# Shaping an Antibody Against Prophage pi2 Protein 07

The target is prophage pi2 protein 07 from Sporolactobacillus.

Target sequence: MENVQIILNEKFLQAEVQKLIRAEMVWWHMDDLRAKTGKSQNWLKDNILYQPRFRKELETFTHFPESQGDKWCFIADKMEQFLKLHFRDIFVQEECKVRRLG

Starting antibody Fv, numbered sequentially along each chain: VH: EVQLVQSGGGLVKPGGSLRLSCAASGITLSDSMLSWVRQAPGKGLEWVSVIQESGKTYYADSVKGRFTISRDNSKNTLYLQMNSLRAEDTAVYYCARYSYGYRGAQAIDYWGQGTLVTVSS VL: DIQMTQSPSSLSASVGDRVTITCRASQSIYDSLNWYQQKPGKAPKLLIYAASRLKSGVPSRFSGSGSETEFTLTISSLHPDDFATYYCQQVYNTSSKTFGQGTKVEIK

Modelled complex:
């Protein structure tokens, strides 16, 4: 077994601390959701947050902004579970008719 | 004061092309879901196309491959490029902007004034 | 595509009458249904969204109900200004935002 020396620098440590803080949060905002998914706000809106097929479930743990200055808010554990459960459904596009071959 | 002002309609022969424009003021189109909706003379509303905030596009089967929806964010303008026009494409064309209401519910909250396209010999 | 079927295609009614228009979806659309009013020569205008939520500024005599596959628009007491054609629209599909065929309301 090779010995591994972990070299900590300020940038690496800051990134790891941010991961730990997000893991402990009860509520997420849009920036947290972007960091956890690696997706832009517009992608998240188009493919998840404003998708009618998810709205009934999302309503149970999502605060949708309702006025200027109001921000997205999510129950962190619920959003994480949702993303894991619906991973395939999120990437399905209804207009993309994939012709079945053979 | 929100306005969607349409232009670019007219008379065109079958097989021809036409580009419709819809210029917005009072709202920003770059963060909006937008549609074209048409209405043949004496007929009902028919959804034609939609463009999402991300730029993803969808089309009704009747126009797929012939029509292209696009948006120029720098000009705050929505377009419909119509190619290979047919007589059955004759209609008033409306541009339409969706809003997100209570808990993300979608609805068209603004319509353009309509532009007549007539396809005839 | 989700097919939207309106009933009736047309009706005649007197001022003060209660009018009910039905819209049926070919599959469940939850509450993703809107109602629009269109007068001759004019663009449509939104009345109701999310099946039952009244747009700001729309008179309270308009109401919507239903969910899943069957929806109604009700005008509790018809006014002369209400003669128009009414359309439902489903917005459940990402890739298709289809309309019903319309219901023309004529004032006797």
């Amino acid at each position: 077994m090779e010995n591994v020396q972990i070299i900590l620098n300020e940038k690496f440590l800051q990134a790891e601390v941010q991961k730990l803080i997000r893991a402990e949060m009860v509520w997420w905002h849009m920036d947290d959701l972007r960091a956890k998914t690696g997706k832009s706000q517009n992608w998240l809106k188009d493919n998840i947050l404003y998708q009618p097929r998810f709205r009934k479930e999302l309503e149970t743990f999502t605060h949708f902004p309702e006025s200027q200055g109001d921000k997205w808010c999510f129950i962190a554990d619920k959003m994480e579970q949702f993303l894991k459960l619906h991973f395939r459904d999120i990437f399905v596009q209804e207009e993309c008719k994939v012709r079945r071959l053979g | 004061e929100v306005q969607l002002v349409q232009s670019g309609g007219g008379l065109v022969k079958p097989g021809g092309s036409l580009r419709l424009s819809c210029a917005a003021s009072g709202i920003t189109l770059s963060d909006s879901m937008l549609s074209w909706v048409r209405q043949a003379p004496g007929k009902g509303l028919e959804w034609v196309s939609v463009i999402q905030e991300s730029g993803k596009t969808y089309y009704a089967d009747s126009v797929k491959g012939r029509f292209t929806i696009s948006r120029d964010n720098s000009k705050n303008t929505l377009y419909l490029q119509m190619n290979s026009l047919r007589a059955e494409d004759t209609a008033v064309y409306y541009c339409a902007r969706y809003s997100y209401g209570y808990r993300g519910a979608q609805a068209i909250d603004y319509w353009g004034q309509g532009t007549l396209v007539t396809v005839s010999s | 595509d989700i097919q939207m079927t309106q009933s009736p295609s047309s009706l005649s009614a007197s001022v003060g009458d209660r009018v009910t228009i039905t819209c049926r979806a070919s599959q469940s659309i939850y509450d993703s249904l809107n109602w629009y009013q269109q007068k001759p020569g004019k663009a449509p205008k939104l009345l109701i969204y999310a099946a039952s939520r009244l747009k700001s500024g729309v008179p309270s005599r308009f109401s919507g109900s239903g969910s899943e596959t069957e929806f109604t628009l009700t005008i509790s007491s018809l006014h002369p200004d209400d003669f128009a054609t009414y359309y439902c629209q489903q917005v459940y599909n990402t890739s298709s935002k289809t309309f019903g065929q319309g219901t023309k309301v004529e004032i006797k």

All structures and binding outcomes here come from computed predictions of the complex, not from measurements.

## The CDR loops around target Tyr50 and Arg55

Problem: What happens when heavy Y100F in CDR-H3 is combined with light V91I in CDR-L3?

Solution: The variant ranks lower than the starting design, our baseline. Heavy Tyr100 originally rests against target Tyr50, while light Val91 only grazes target Pro52. With a hydroxyl removed from one and a carbon added to the other, the antibody cannot be placed reliably. Neither change can be singled out.

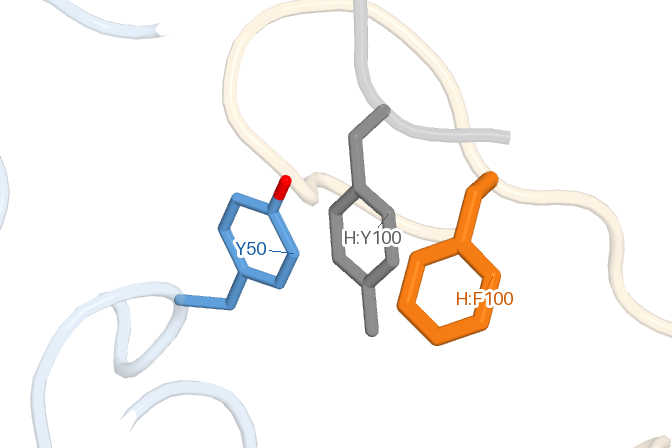
Heavy Y100F beside target Tyr50, with the old side chain gray, the new one orange and the target blue. Dashes in these pictures mark polar contacts in a single prediction; the description keeps to bonds found in a majority of the models.

Problem: How does heavy Y58S, which swaps a ring for a small polar group in CDR-H2, fare?

Solution: Predicted binding is reduced. Heavy Tyr58 has no consistent partner on the target, yet serine leaves the binding arrangement uncertain. Direct contacts do not explain this loss.

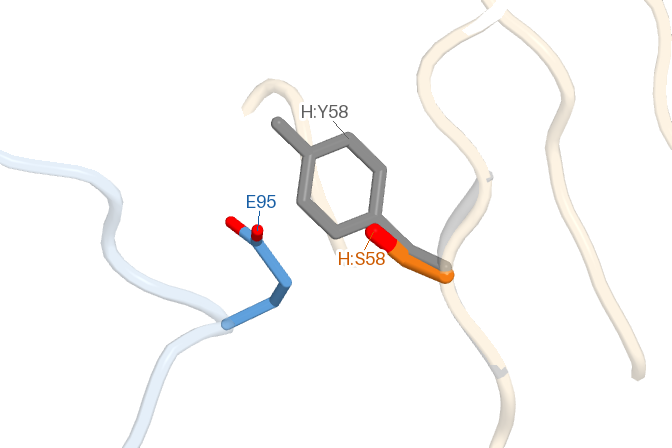
Heavy Y58S laid onto the earlier design's pose, with target Glu95.

Problem: Suppose we introduce two charges, heavy Q106E in CDR-H3 and light S32R in CDR-L1. What follows?

Solution: The pair is predicted to destabilize the complex. In the baseline, heavy Gln106 hydrogen-bonds to the backbone of target Tyr50, and light Ser32 brushes target Pro52. The variant has no dependable placement. Glutamate lacks glutamine's hydrogen-bond donor, and arginine may repel target Arg55, so either could be responsible.

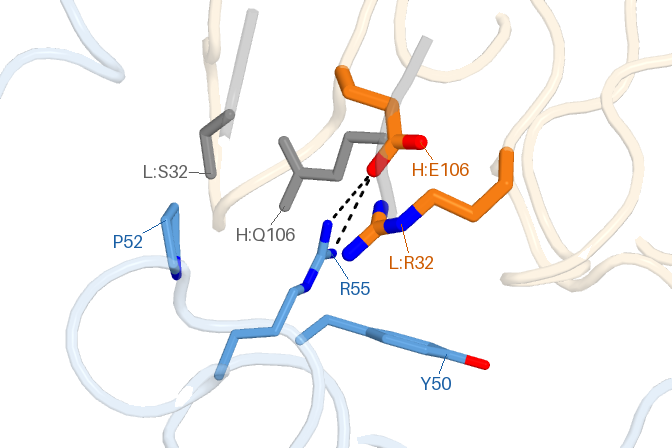
Heavy Q106E and light S32R with target Tyr50, Pro52 and Arg55.

Problem: What does heavy Y100F do alone?

Solution: It is inferior by the score. Phenylalanine keeps the ring that lies against target Tyr50, but the predicted arrangement becomes unreliable. In this baseline, losing the hydroxyl is enough to cause a setback.

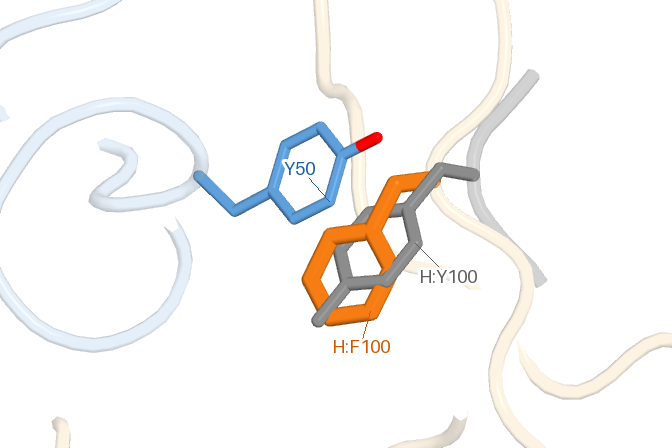
Heavy Y100F with target Tyr50.

Problem: Where does heavy R103I, a hydrophobic replacement in CDR-H3, rank?

Solution: It ranks lower. Heavy Arg103 makes a backbone hydrogen bond with target Arg55 and lies against target Glu59 and Phe64. Isoleucine yields no convincing complex, perhaps because a short, branched, neutral side chain lacks the reach and charge that suit target Glu59.

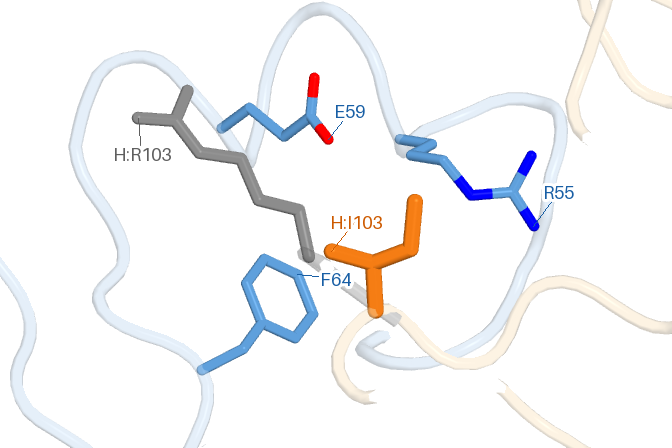
Heavy R103I with target Arg55, Glu59 and Phe64.

Problem: What if heavy Y100F is paired with heavy A105P in the same loop?

Solution: Together they are predicted to diminish binding. The baseline has heavy Tyr100 against target Tyr50 and heavy Ala105 just reaching target Arg55, whereas the variant's contacts are uncertain. Proline could distort the loop, but Y100F already ranks lower alone, so proline's share is unknown.

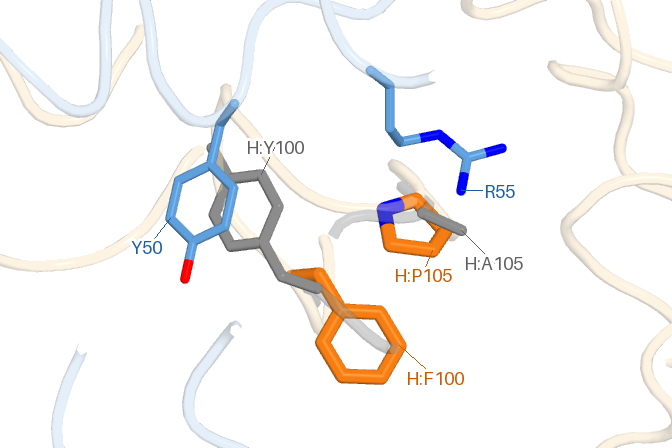
Heavy Y100F and A105P laid onto the earlier design's pose, with target Tyr50 and Arg55.

Problem: How does CDR-L1 respond to light D31P?

Solution: Predicted binding is reduced. Light Asp31 forms a salt bridge with Arg55 on a target helix. Proline removes the charge and restricts the backbone, and either effect might explain why no clear binding mode emerges.

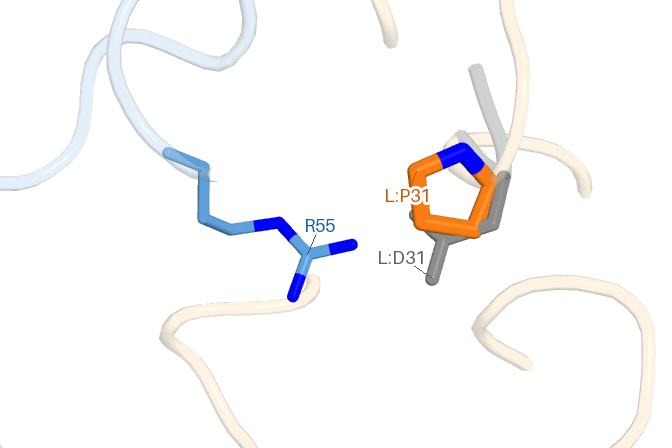
Light D31P laid onto the earlier design's pose, with target Arg55.

Problem: What comes of exchanging one ring for another with light Y92H in CDR-L3?

Solution: Predicted binding is essentially unchanged, and the baseline keeps tyrosine. Both rings sit against target Pro52 and Arg53, suggesting that either flat surface serves. Elsewhere, heavy Arg103 loses its contact with target Phe64.

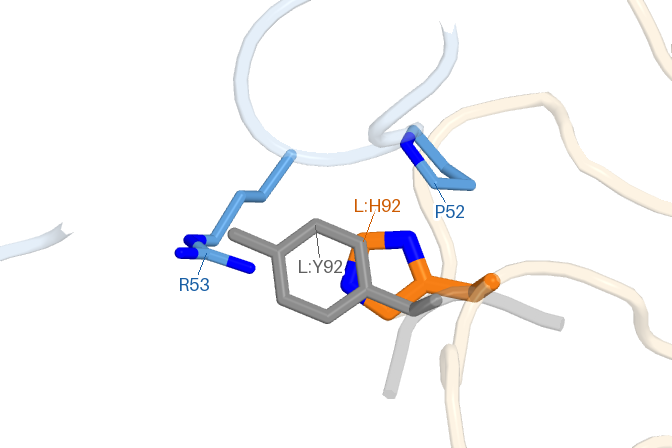
Light Y92H with target Pro52 and Arg53.

Problem: Heavy A105G removes a single methyl group from CDR-H3. What would you expect?

Solution: The variant ranks lower. Heavy Ala105 makes only glancing contact with target Arg55, yet glycine leaves the antibody's position in doubt. Added loop flexibility is a plausible cause.

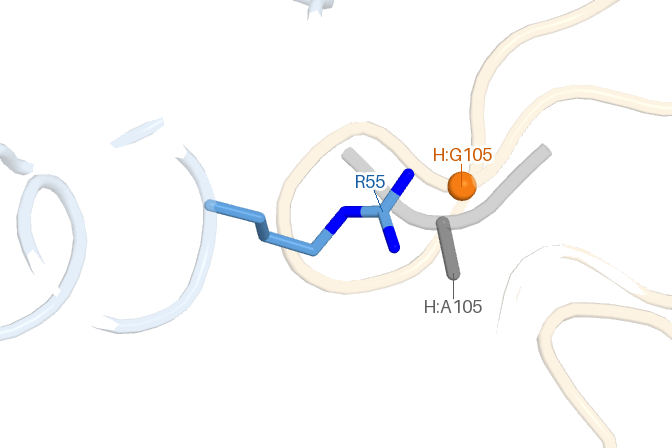
Heavy A105G with target Arg55.

Problem: How do two serines, heavy Y58S and light T94S in CDR-L3, perform together?

Solution: They are inferior by the score. Light Thr94 hydrogen-bonds to Gln51 in a target loop, while heavy Tyr58 has no regular contact. Serine retains a hydroxyl, but the model is too uncertain to show whether the bond survives. Since Y58S loses alone, we cannot blame T94S.

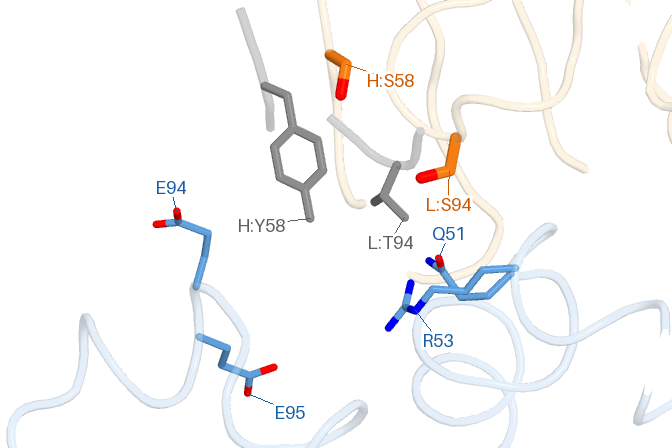
Light T94S and heavy Y58S with target Gln51, Arg53, Glu94 and Glu95.

Problem: What about a neutral amide in CDR-L1, light D31Q?

Solution: This change is predicted to destabilize the complex. Glutamine cannot reproduce aspartate's salt bridge to target Arg55, and no trustworthy arrangement appears. Alongside the proline result, this suggests that the aspartate side chain itself matters.

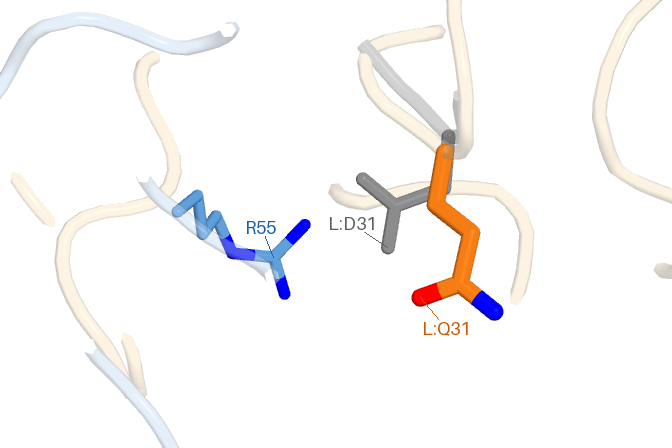
Light D31Q with target Arg55.

## The heavy chain along target Asn42 to Tyr50

Problem: What is the effect of heavy E53M in CDR-H2?

Solution: It is predicted to boost binding and becomes the baseline. Heavy Glu53 holds a negative charge near the likewise negative target Asp46. Methionine instead nestles against the helical target residues Asn42, Lys45, Asp46 and Tyr50, with a backbone hydrogen bond to Asp46. Relief of repulsion and added packing probably both help. Heavy Ser54 also gains contact with target Asn42, although heavy Lys64 now approaches the like charge of target Lys97.

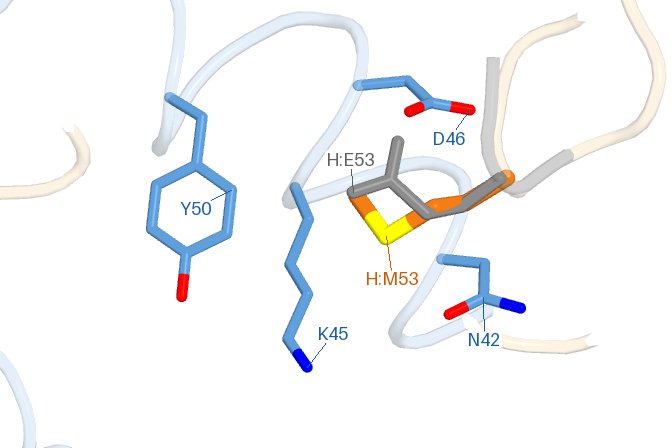
Heavy E53M with target Asn42, Lys45, Asp46 and Tyr50.

Problem: On this baseline, what does adding a side chain to CDR-H3 with heavy G104L do?

Solution: The variant ranks far lower. Heavy Gly104 skims target Tyr50, Arg55 and Phe64, and with leucine no credible fit is found. There may be too little room, or the loop may need a backbone shape that favors glycine.

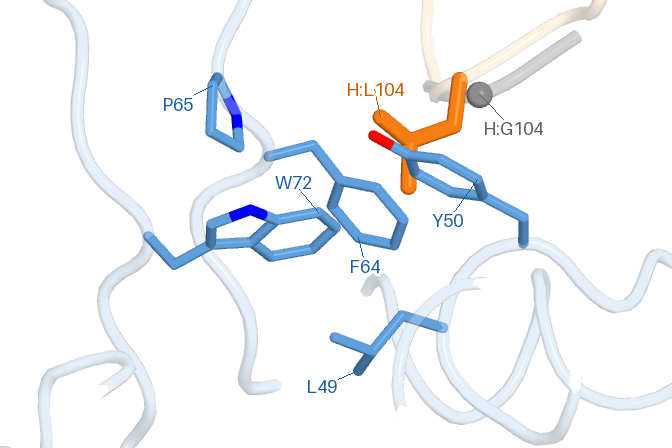
Heavy G104L with target Leu49, Tyr50, Phe64, Pro65 and Trp72.

Problem: With heavy Met53 in place, how does heavy Y100F fare?

Solution: Predicted binding is improved, and the change joins the baseline. Phenylalanine lies against target Tyr50, as tyrosine does. Heavy Met53 gains a backbone hydrogen bond to target Asn42, and heavy Lys64 is no longer close to target Lys97. The same change loses in the starting design, so context matters: perhaps methionine anchors the interface well enough to favor a less polar ring.

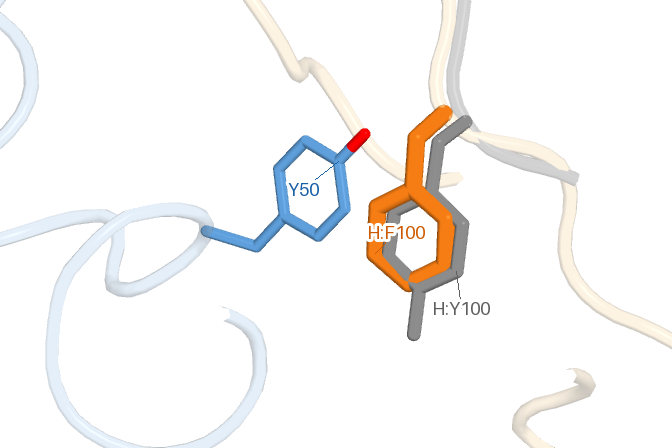
Heavy Y100F next to target Tyr50.

## The light-chain loops

Problem: What does a negative charge in CDR-L3, light N93D, bring?

Solution: The variant ranks about level and is not kept. Neither asparagine nor aspartate holds a lasting target contact here. A salt bridge appears between heavy Lys56 and target Glu94, without evident benefit.

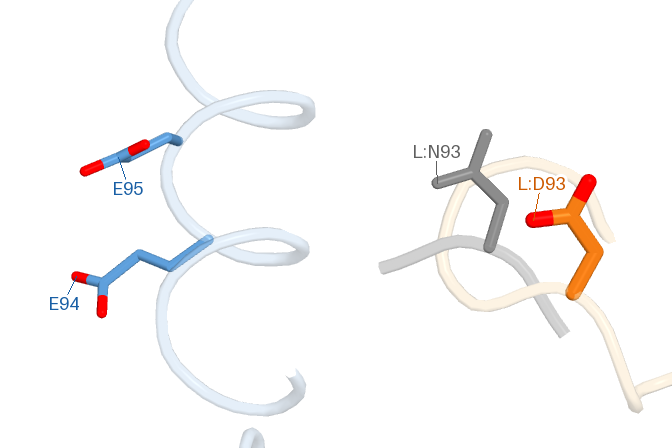
Light N93D with target Glu94 and Glu95.

Problem: Light Y30S and light S32Y together move a tyrosine along CDR-L1. What is the result?

Solution: The pair is predicted to stabilize the complex and is carried forward. In the preceding baseline, light Tyr30 has no persistent contact and light Ser32 hardly reaches target Pro52. Now light Tyr32 presses against target Pro52 and Arg55, and both new residues hydrogen-bond to that arginine. The ring seems better placed, though neither change is tested alone.

Elsewhere, heavy Ser54 gains packing against target Asp46, while light Tyr92 loses target Arg53. Heavy Arg103 regains its backbone hydrogen bond with target Arg55, though their positive charges also come close.

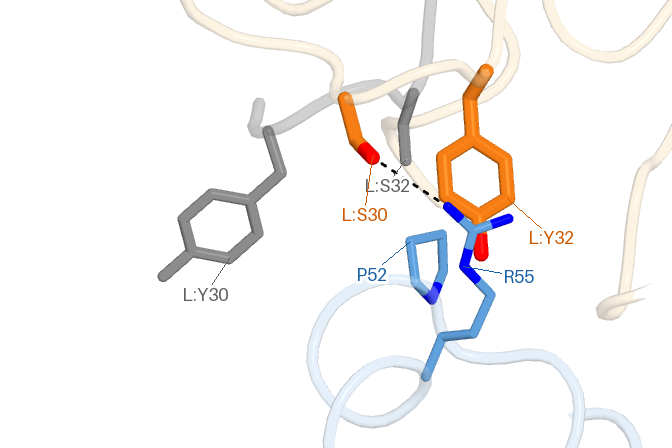
Light Y30S and S32Y with target Pro52 and Arg55.

Problem: Light D31E keeps the charge and lengthens the side chain. How does it compare?

Solution: It is inferior by the score. Aspartate's salt bridge to target Arg55 gives way to a marginal contact, and light Ser30 loses its hydrogen bond to the same arginine. Charge alone appears insufficient without the matching length.

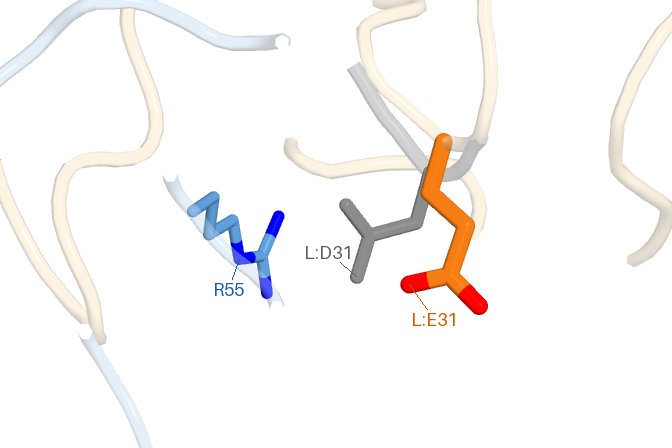
Light D31E with target Arg55.

Problem: What does light N93D do alongside the rearranged CDR-L1?

Solution: Predicted binding is again about unchanged, so asparagine stays. Neither residue engages the target consistently, which fits a position with little role in the interface.

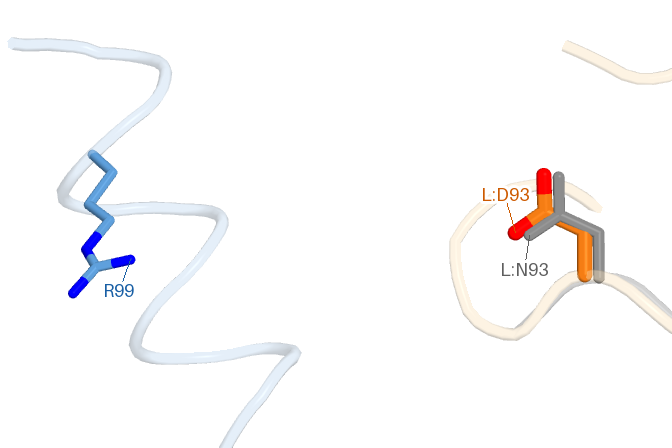
Light N93D with target Arg99.

## The whole interface

The best design carries heavy E53M and Y100F with light Y30S and S32Y. It ranks far higher than the start, and its interface is predicted with moderate confidence.

Final sequence: VH: EVQLVQSGGGLVKPGGSLRLSCAASGITLSDSMLSWVRQAPGKGLEWVSVIQMSGKTYYADSVKGRFTISRDNSKNTLYLQMNSLRAEDTAVYYCARYSFGYRGAQAIDYWGQGTLVTVSS VL: DIQMTQSPSSLSASVGDRVTITCRASQSISDYLNWYQQKPGKAPKLLIYAASRLKSGVPSRFSGSGSETEFTLTISSLHPDDFATYYCQQVYNTSSKTFGQGTKVEIK

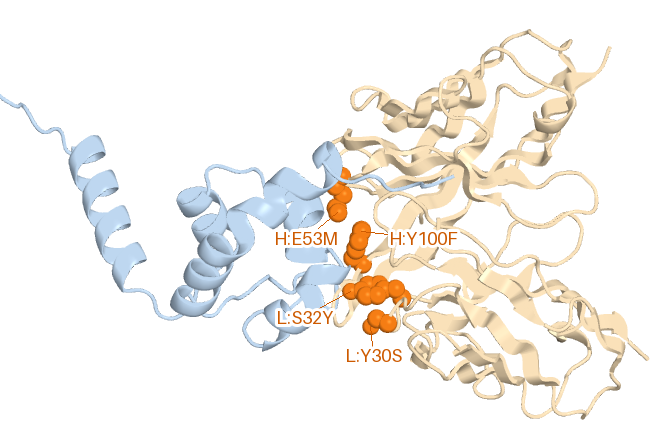
The final complex, with the target pale blue, the binder pale orange and side chains that differ from the start as orange spheres.

What does this target want from a binder? Along target Asn42 to Tyr50, the predictions favor a neutral, flexible methionine at heavy 53 and, once that is present, phenylalanine at heavy 100. Hydrogen bonds surround this packing: heavy Asp31 to target Asn42, heavy Ser54 to target Asp46, heavy Gln106 to the backbone of target Tyr50, and light Thr94 to target Gln51.

Around target Pro52 and Arg55, they favor a small hydroxyl at light 30 paired with tyrosine at light 32, and a short acid at light 31. Either tyrosine or histidine serves at light 92. Heavy 103 is best left as arginine, which forms a salt bridge with target Glu59 in the final model.

The predictions argue against an acid facing target Asp46, bulk at heavy Gly104, glycine at heavy 105, serine at heavy 58, and lengthening or neutralizing light Asp31.